# Minibinder variants against a DUF4926 domain-containing protein

Target, a DUF4926 domain-containing protein (possibly a single domain of it): MTLATCTGSKIACFEFMEDYHTTAITNQYITVITRDGIAWHVPVYDGDTYEVTDSDGNTAIFVV

Starting minibinder, 93 residues: SSPEEQLRALVDQAVSSGLSTAEAAAQMARELFRRNRFSLADIAGASEEVRRALKDMAKSIKRAIAEGRMSPREIFRFTAGHLLRIYRLLRAA

Modelled complex:
């Protein structure tokens, strides 16, 4: 089972240095599951870092 | 106090915390940043060097835990080394 680690976040449901379940890992994105079960599509930013920006402009960063 | 003194204390706290090794290491990082007033916005918007250092730390800690070759205290000292480097990068920015 692969966990994504949040390495920085302004998005409230993601906490710095917390692990989150992933349901898909591809060369283009991961799907990260919040504690309350919400799936987030998180595109690759560079080779092995994943970054999502919400509608308010807040970012969260993950590594696998 | 200095970041070195803070990290030494955080290692001791992590050892006695009762948390899993991963949770205790994560708490060390959060506590160092909180005590030194680095906001999550600063971390999320940080320079590429800081982002890379955070990535290296997270991946290295995950590998060290998975390999099982280091004691929890060794992992906490290892984490402290990464955090000191990141602290210095944030202060230089």

Binder helices 2, 3 and 4 face a site made of target strands and loops. The target offers hydrophobic side chains (F16, M17, I61, V63), small polar ones (T5, T7, S9) and acidic ones (E15, E18, D48, E51). All structures and binding changes described here are computed predictions, not experimental observations.

## Helices 3 and 4 along the target surface

The model suggests that A58L leaves affinity about where it was. On binder helix 4, A58 only grazes target T5, T7, M17 and V63, whereas leucine packs against them. Neighboring contacts shift, and binder K62 loses its hydrogen bond to the target L3 backbone, so gains and losses may cancel. The starting design remains the baseline.

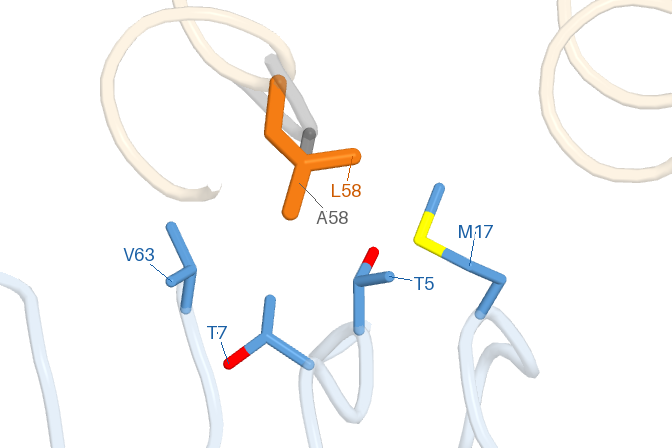
A58L with target T5, T7, M17 and V63, showing the old side chain in gray, the new one in orange and target residues in blue. The close-ups each come from a single predicted structure, whose polar contacts are dashed; the discussion ignores those that don't recur across predictions.

With L40E, predicted binding stays put. Like leucine, the glutamate on helix 3 rests against target F16, and it adds a hydrogen bond to that residue's backbone. It also brings a negative charge near target E15, which may offset the gain. The mutation is not kept.

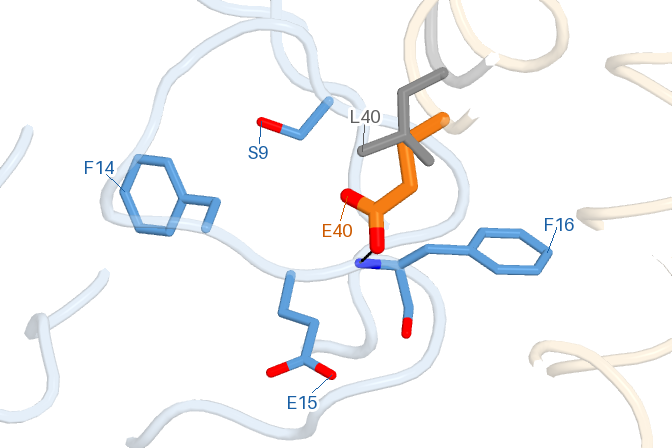
L40E with target S9, F14, E15 and F16.

After R51W, the binder is expected to bind more loosely. On helix 4, R51 lies against target Y45 and I61 and forms a salt bridge with E51, which tryptophan cannot do. The mutant cannot be placed reliably on the target, so that explanation is tentative. R51 stays.

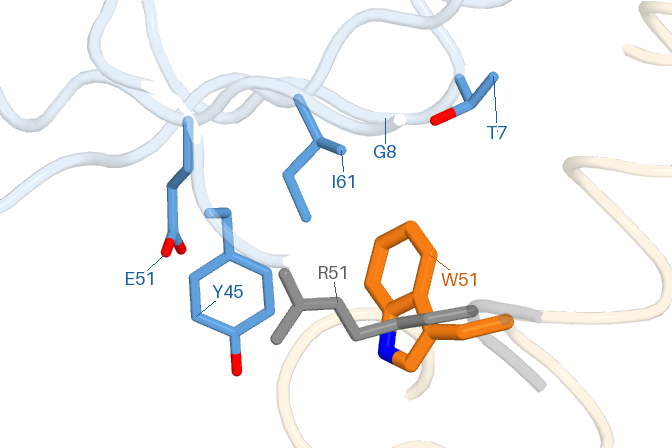
R51W with target Y45, E51 and I61.

With L40P installed, the design is predicted to be a superior binder. Proline gives up leucine's packing against target F16 and just brushes S9. Elsewhere, binder R30 gains a hydrogen bond to the target M17 backbone, while binder A44 and K62 meet target S9 and V64, respectively. Proline's rigid backbone may help seat helix 3. This mutant becomes the baseline.

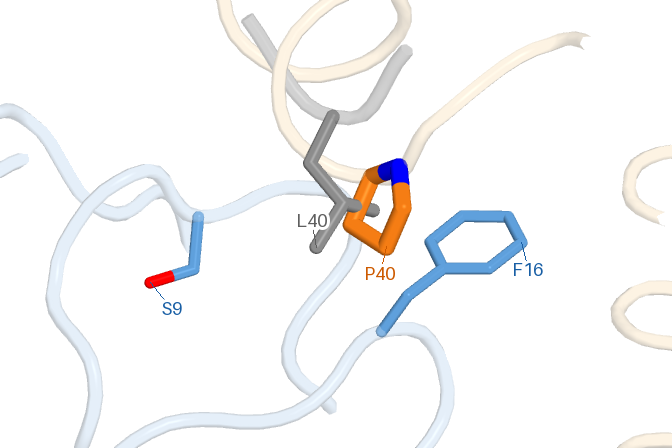
L40P with target S9 and F16.

## Around target F16 and M17

For the A29W mutant, computed affinity declines. The small A29 on helix 2 sits directly against target F16, probably leaving too little room for an indole ring. The model finds no dependable bound arrangement, and alanine is retained.

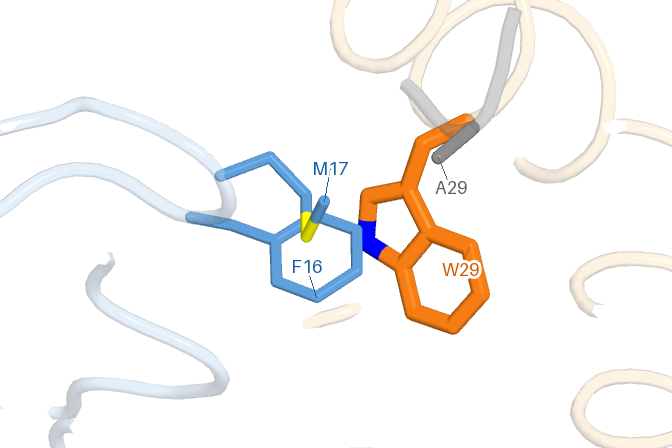
A29W overlaid on the earlier design's pose, with target F16 and M17.

The model estimates that R30F greatly diminishes binding. In the baseline, R30 on helix 2 donates hydrogen bonds to the backbone of target F16 and M17 and pairs with E18. Phenylalanine can do neither, a plausible cause of the loss, though the mutant's own placement is uncertain. The mutation is dropped.

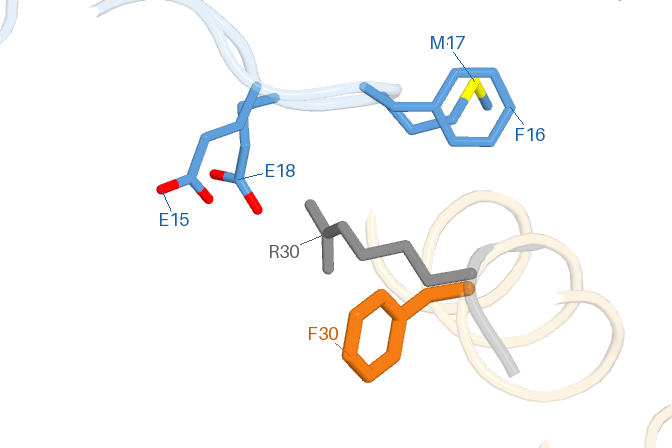
R30F with target E15, F16, M17 and E18.

The model suggests that A29D leaves affinity far lower than before. No trustworthy complex emerges, but replacing the methyl group next to target F16 with a carboxylate would probably bury a charge against a nonpolar ring. The baseline is unchanged.

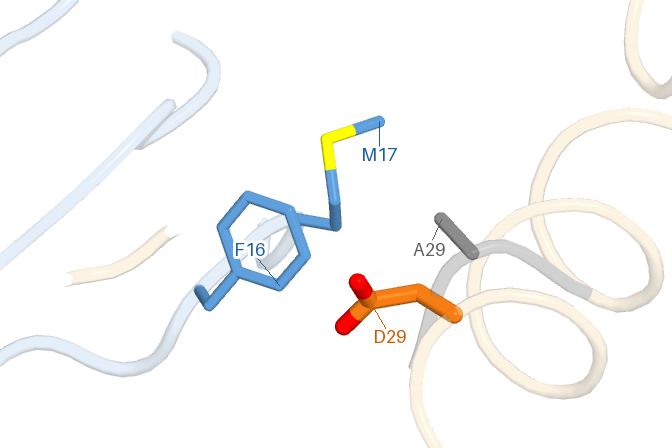
A29D overlaid on the earlier design's pose, with target F16 and M17.

With A58V, predicted binding goes up sharply. Alanine's glancing contact with target T5, T7 and V63 gives way to packing against T5, M17 and V63. Binder R30 also settles against target F16, while binder K62 leaves target V64. Compact valine may fill this space more comfortably than leucine, although leucine was tried before L40P was present. The baseline is now L40P/A58V.

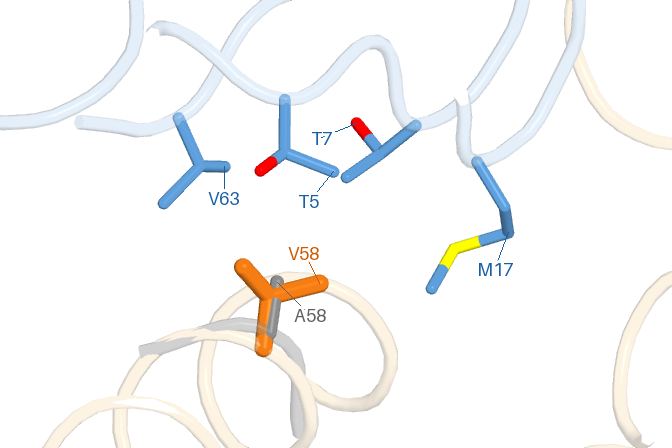
A58V with target T5, T7, M17 and V63.

After R30H, the binder is expected to bind much more loosely. Histidine keeps the hydrogen bond to the target F16 backbone but loses the one to M17, the packing against F16 and the E18 salt bridge. Together with R30F, this suggests that the position needs arginine's reach and charge. R30 stays.

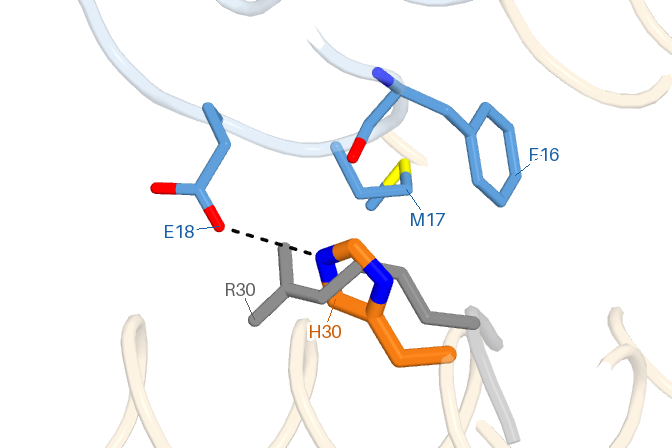
R30H with target F16, M17 and E18.

With A29F installed, the design is predicted to be a far inferior binder. Alanine now nestles against both target F16 and M17, and the mutant has no reliable docked structure. Since tryptophan, aspartate and phenylalanine all fare worse, limited space is the simplest inference. The mutation is set aside.

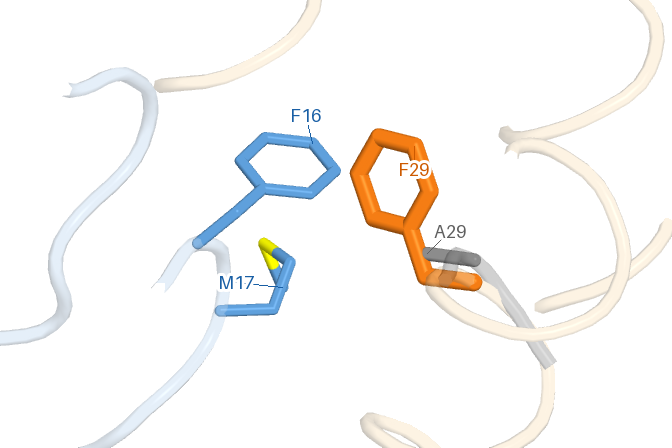
A29F with target F16 and M17.

For the F33L mutant, computed affinity improves. Both side chains reach from helix 2 to pack against target F16, and binder K62 regains contact with target V64. Leucine may fit the ring more easily, but the contacts do not clearly explain the gain. The baseline becomes F33L/L40P/A58V.

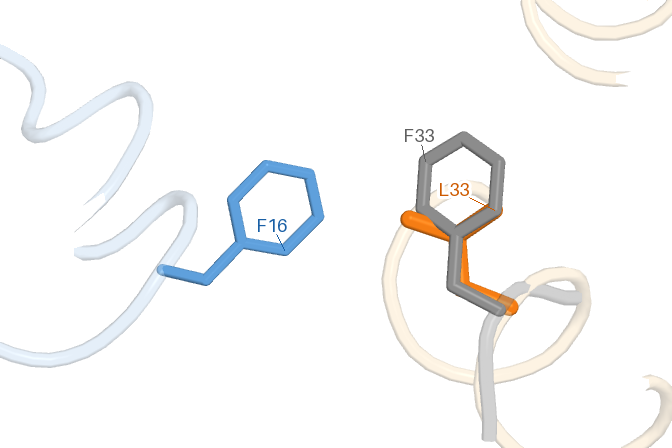
F33L with target F16.

## Helices 2 and 3 at the target's S9 and F16 loops

The model estimates that A44P boosts binding. On helix 3, alanine touches target S9 and K10, whereas proline lies against G8, T59 and I61. Binder P40 gains a backbone-to-backbone hydrogen bond with target S9, and binder P40 and A29 both pick up contact with target F16. The helix seems to settle more snugly, and A44P joins the baseline.

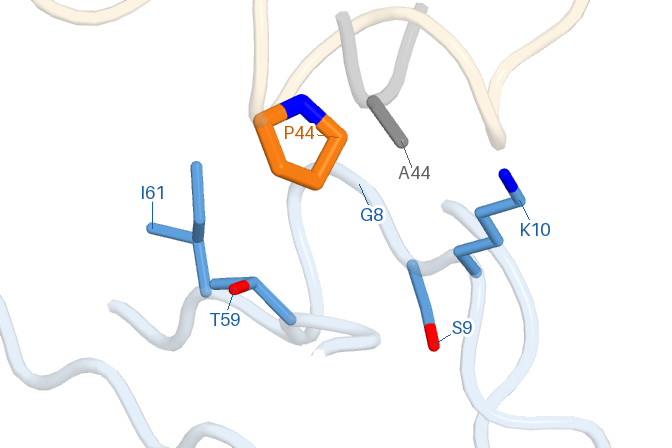
A44P with target G8, S9, K10, T59 and I61.

The model suggests that L33S leaves affinity much lower. Serine hardly reaches target F16, which leucine packs against. Binder R30 also loses its hydrogen bond and packing with target M17, and binder A41 parts from target K10. A small polar residue probably leaves a gap that loosens nearby contacts. L33 is kept.

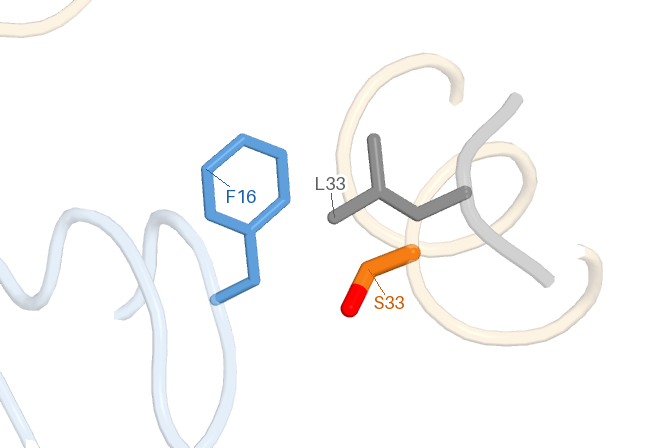
L33S with target F16, the previous binder overlaid on the new pose.

## Helix 4 and the target's acidic patch

With E48D, predicted binding stays about the same. Binder E48 forms a hydrogen bond to target Y45 but sits near the like-charged D46, while the shorter aspartate makes no consistent contact. Losing an attraction and a repulsion together may even out. The baseline keeps E48.

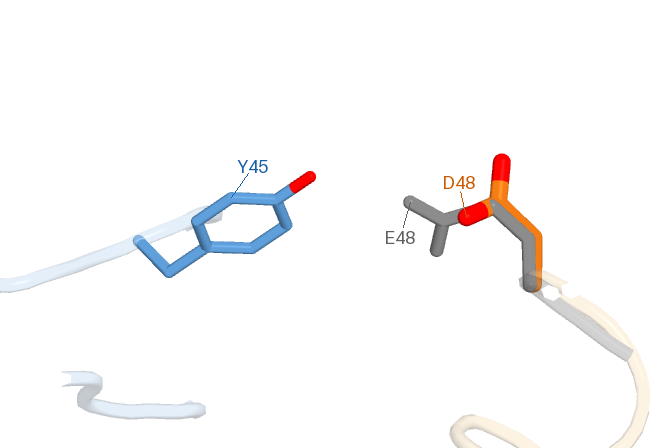
E48D with target Y45.

After R51F, the binder is expected to bind less tightly. In this baseline R51 rests against target I61 without its earlier salt bridge, and phenylalanine does the same. Binder I43, however, loses contact with target T7. That shift, or removing a positive charge near an acidic surface, may account for the decline. The mutation is not kept.

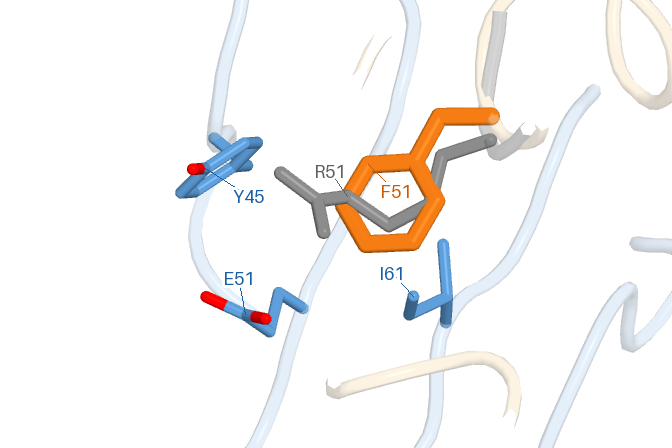
R51F with target Y45, E51 and I61.

With R51D installed, the design is predicted to be a much poorer binder. The model cannot settle on a bound structure. Aspartate lacks the long chain that arginine lays against target I61, and it may be repelled by target E51. R51 again stays.

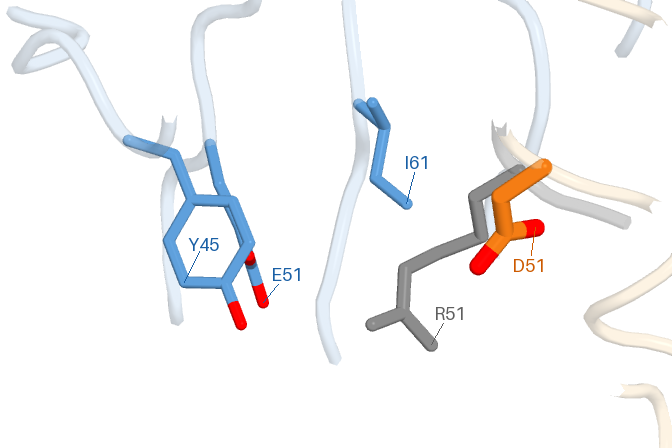
R51D with target Y45, E51 and I61.

For the K59H mutant, computed affinity holds steady. Histidine preserves lysine's packing against target V63 and its hydrogen bond to the V64 backbone, but loses both packing and the salt bridge with target D48. That pairing may be dispensable because binder K55 also engages target D48. The baseline keeps K59.

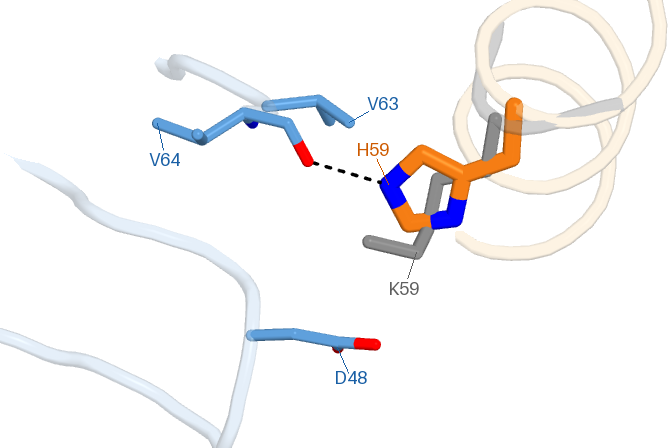
K59H with target D48, V63 and V64.

## The whole interface

The best design is F33L/L40P/A44P/A58V, which has a confidently modelled interface and is predicted to bind far better than the start.

Its sequence: SSPEEQLRALVDQAVSSGLSTAEAAAQMARELLRRNRFSPADIPGASEEVRRALKDMVKSIKRAIAEGRMSPREIFRFTAGHLLRIYRLLRAA

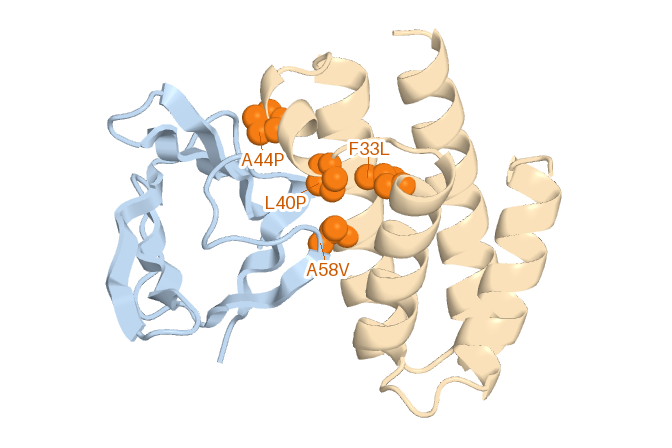
The final complex, with the target in pale blue, the binder in pale orange and side chains that differ from the start as orange spheres.

The predictions favor a close hydrophobic fit around target F16 and M17: alanine at binder position 29, leucine at 33 and valine at 58, where it also reaches target T5 and V63. Binder A26, I43, L54 and M57 line the same patch but are untested. On helix 3, prolines are preferred at 40 and 44, beside target S9 and G8.

Arginine is favored at binder position 30, where it bonds to the target backbone and pairs with E18, and at 51, where it lies against target I61 near acidic residues. Binder positions 48 and 59 appear more permissive, each tolerating the one substitution tried. The changes to avoid, by these predictions, are bulk or negative charge at 29, a ring in place of arginine at 30 or 51, an acid at 51, and a small polar side chain at 33.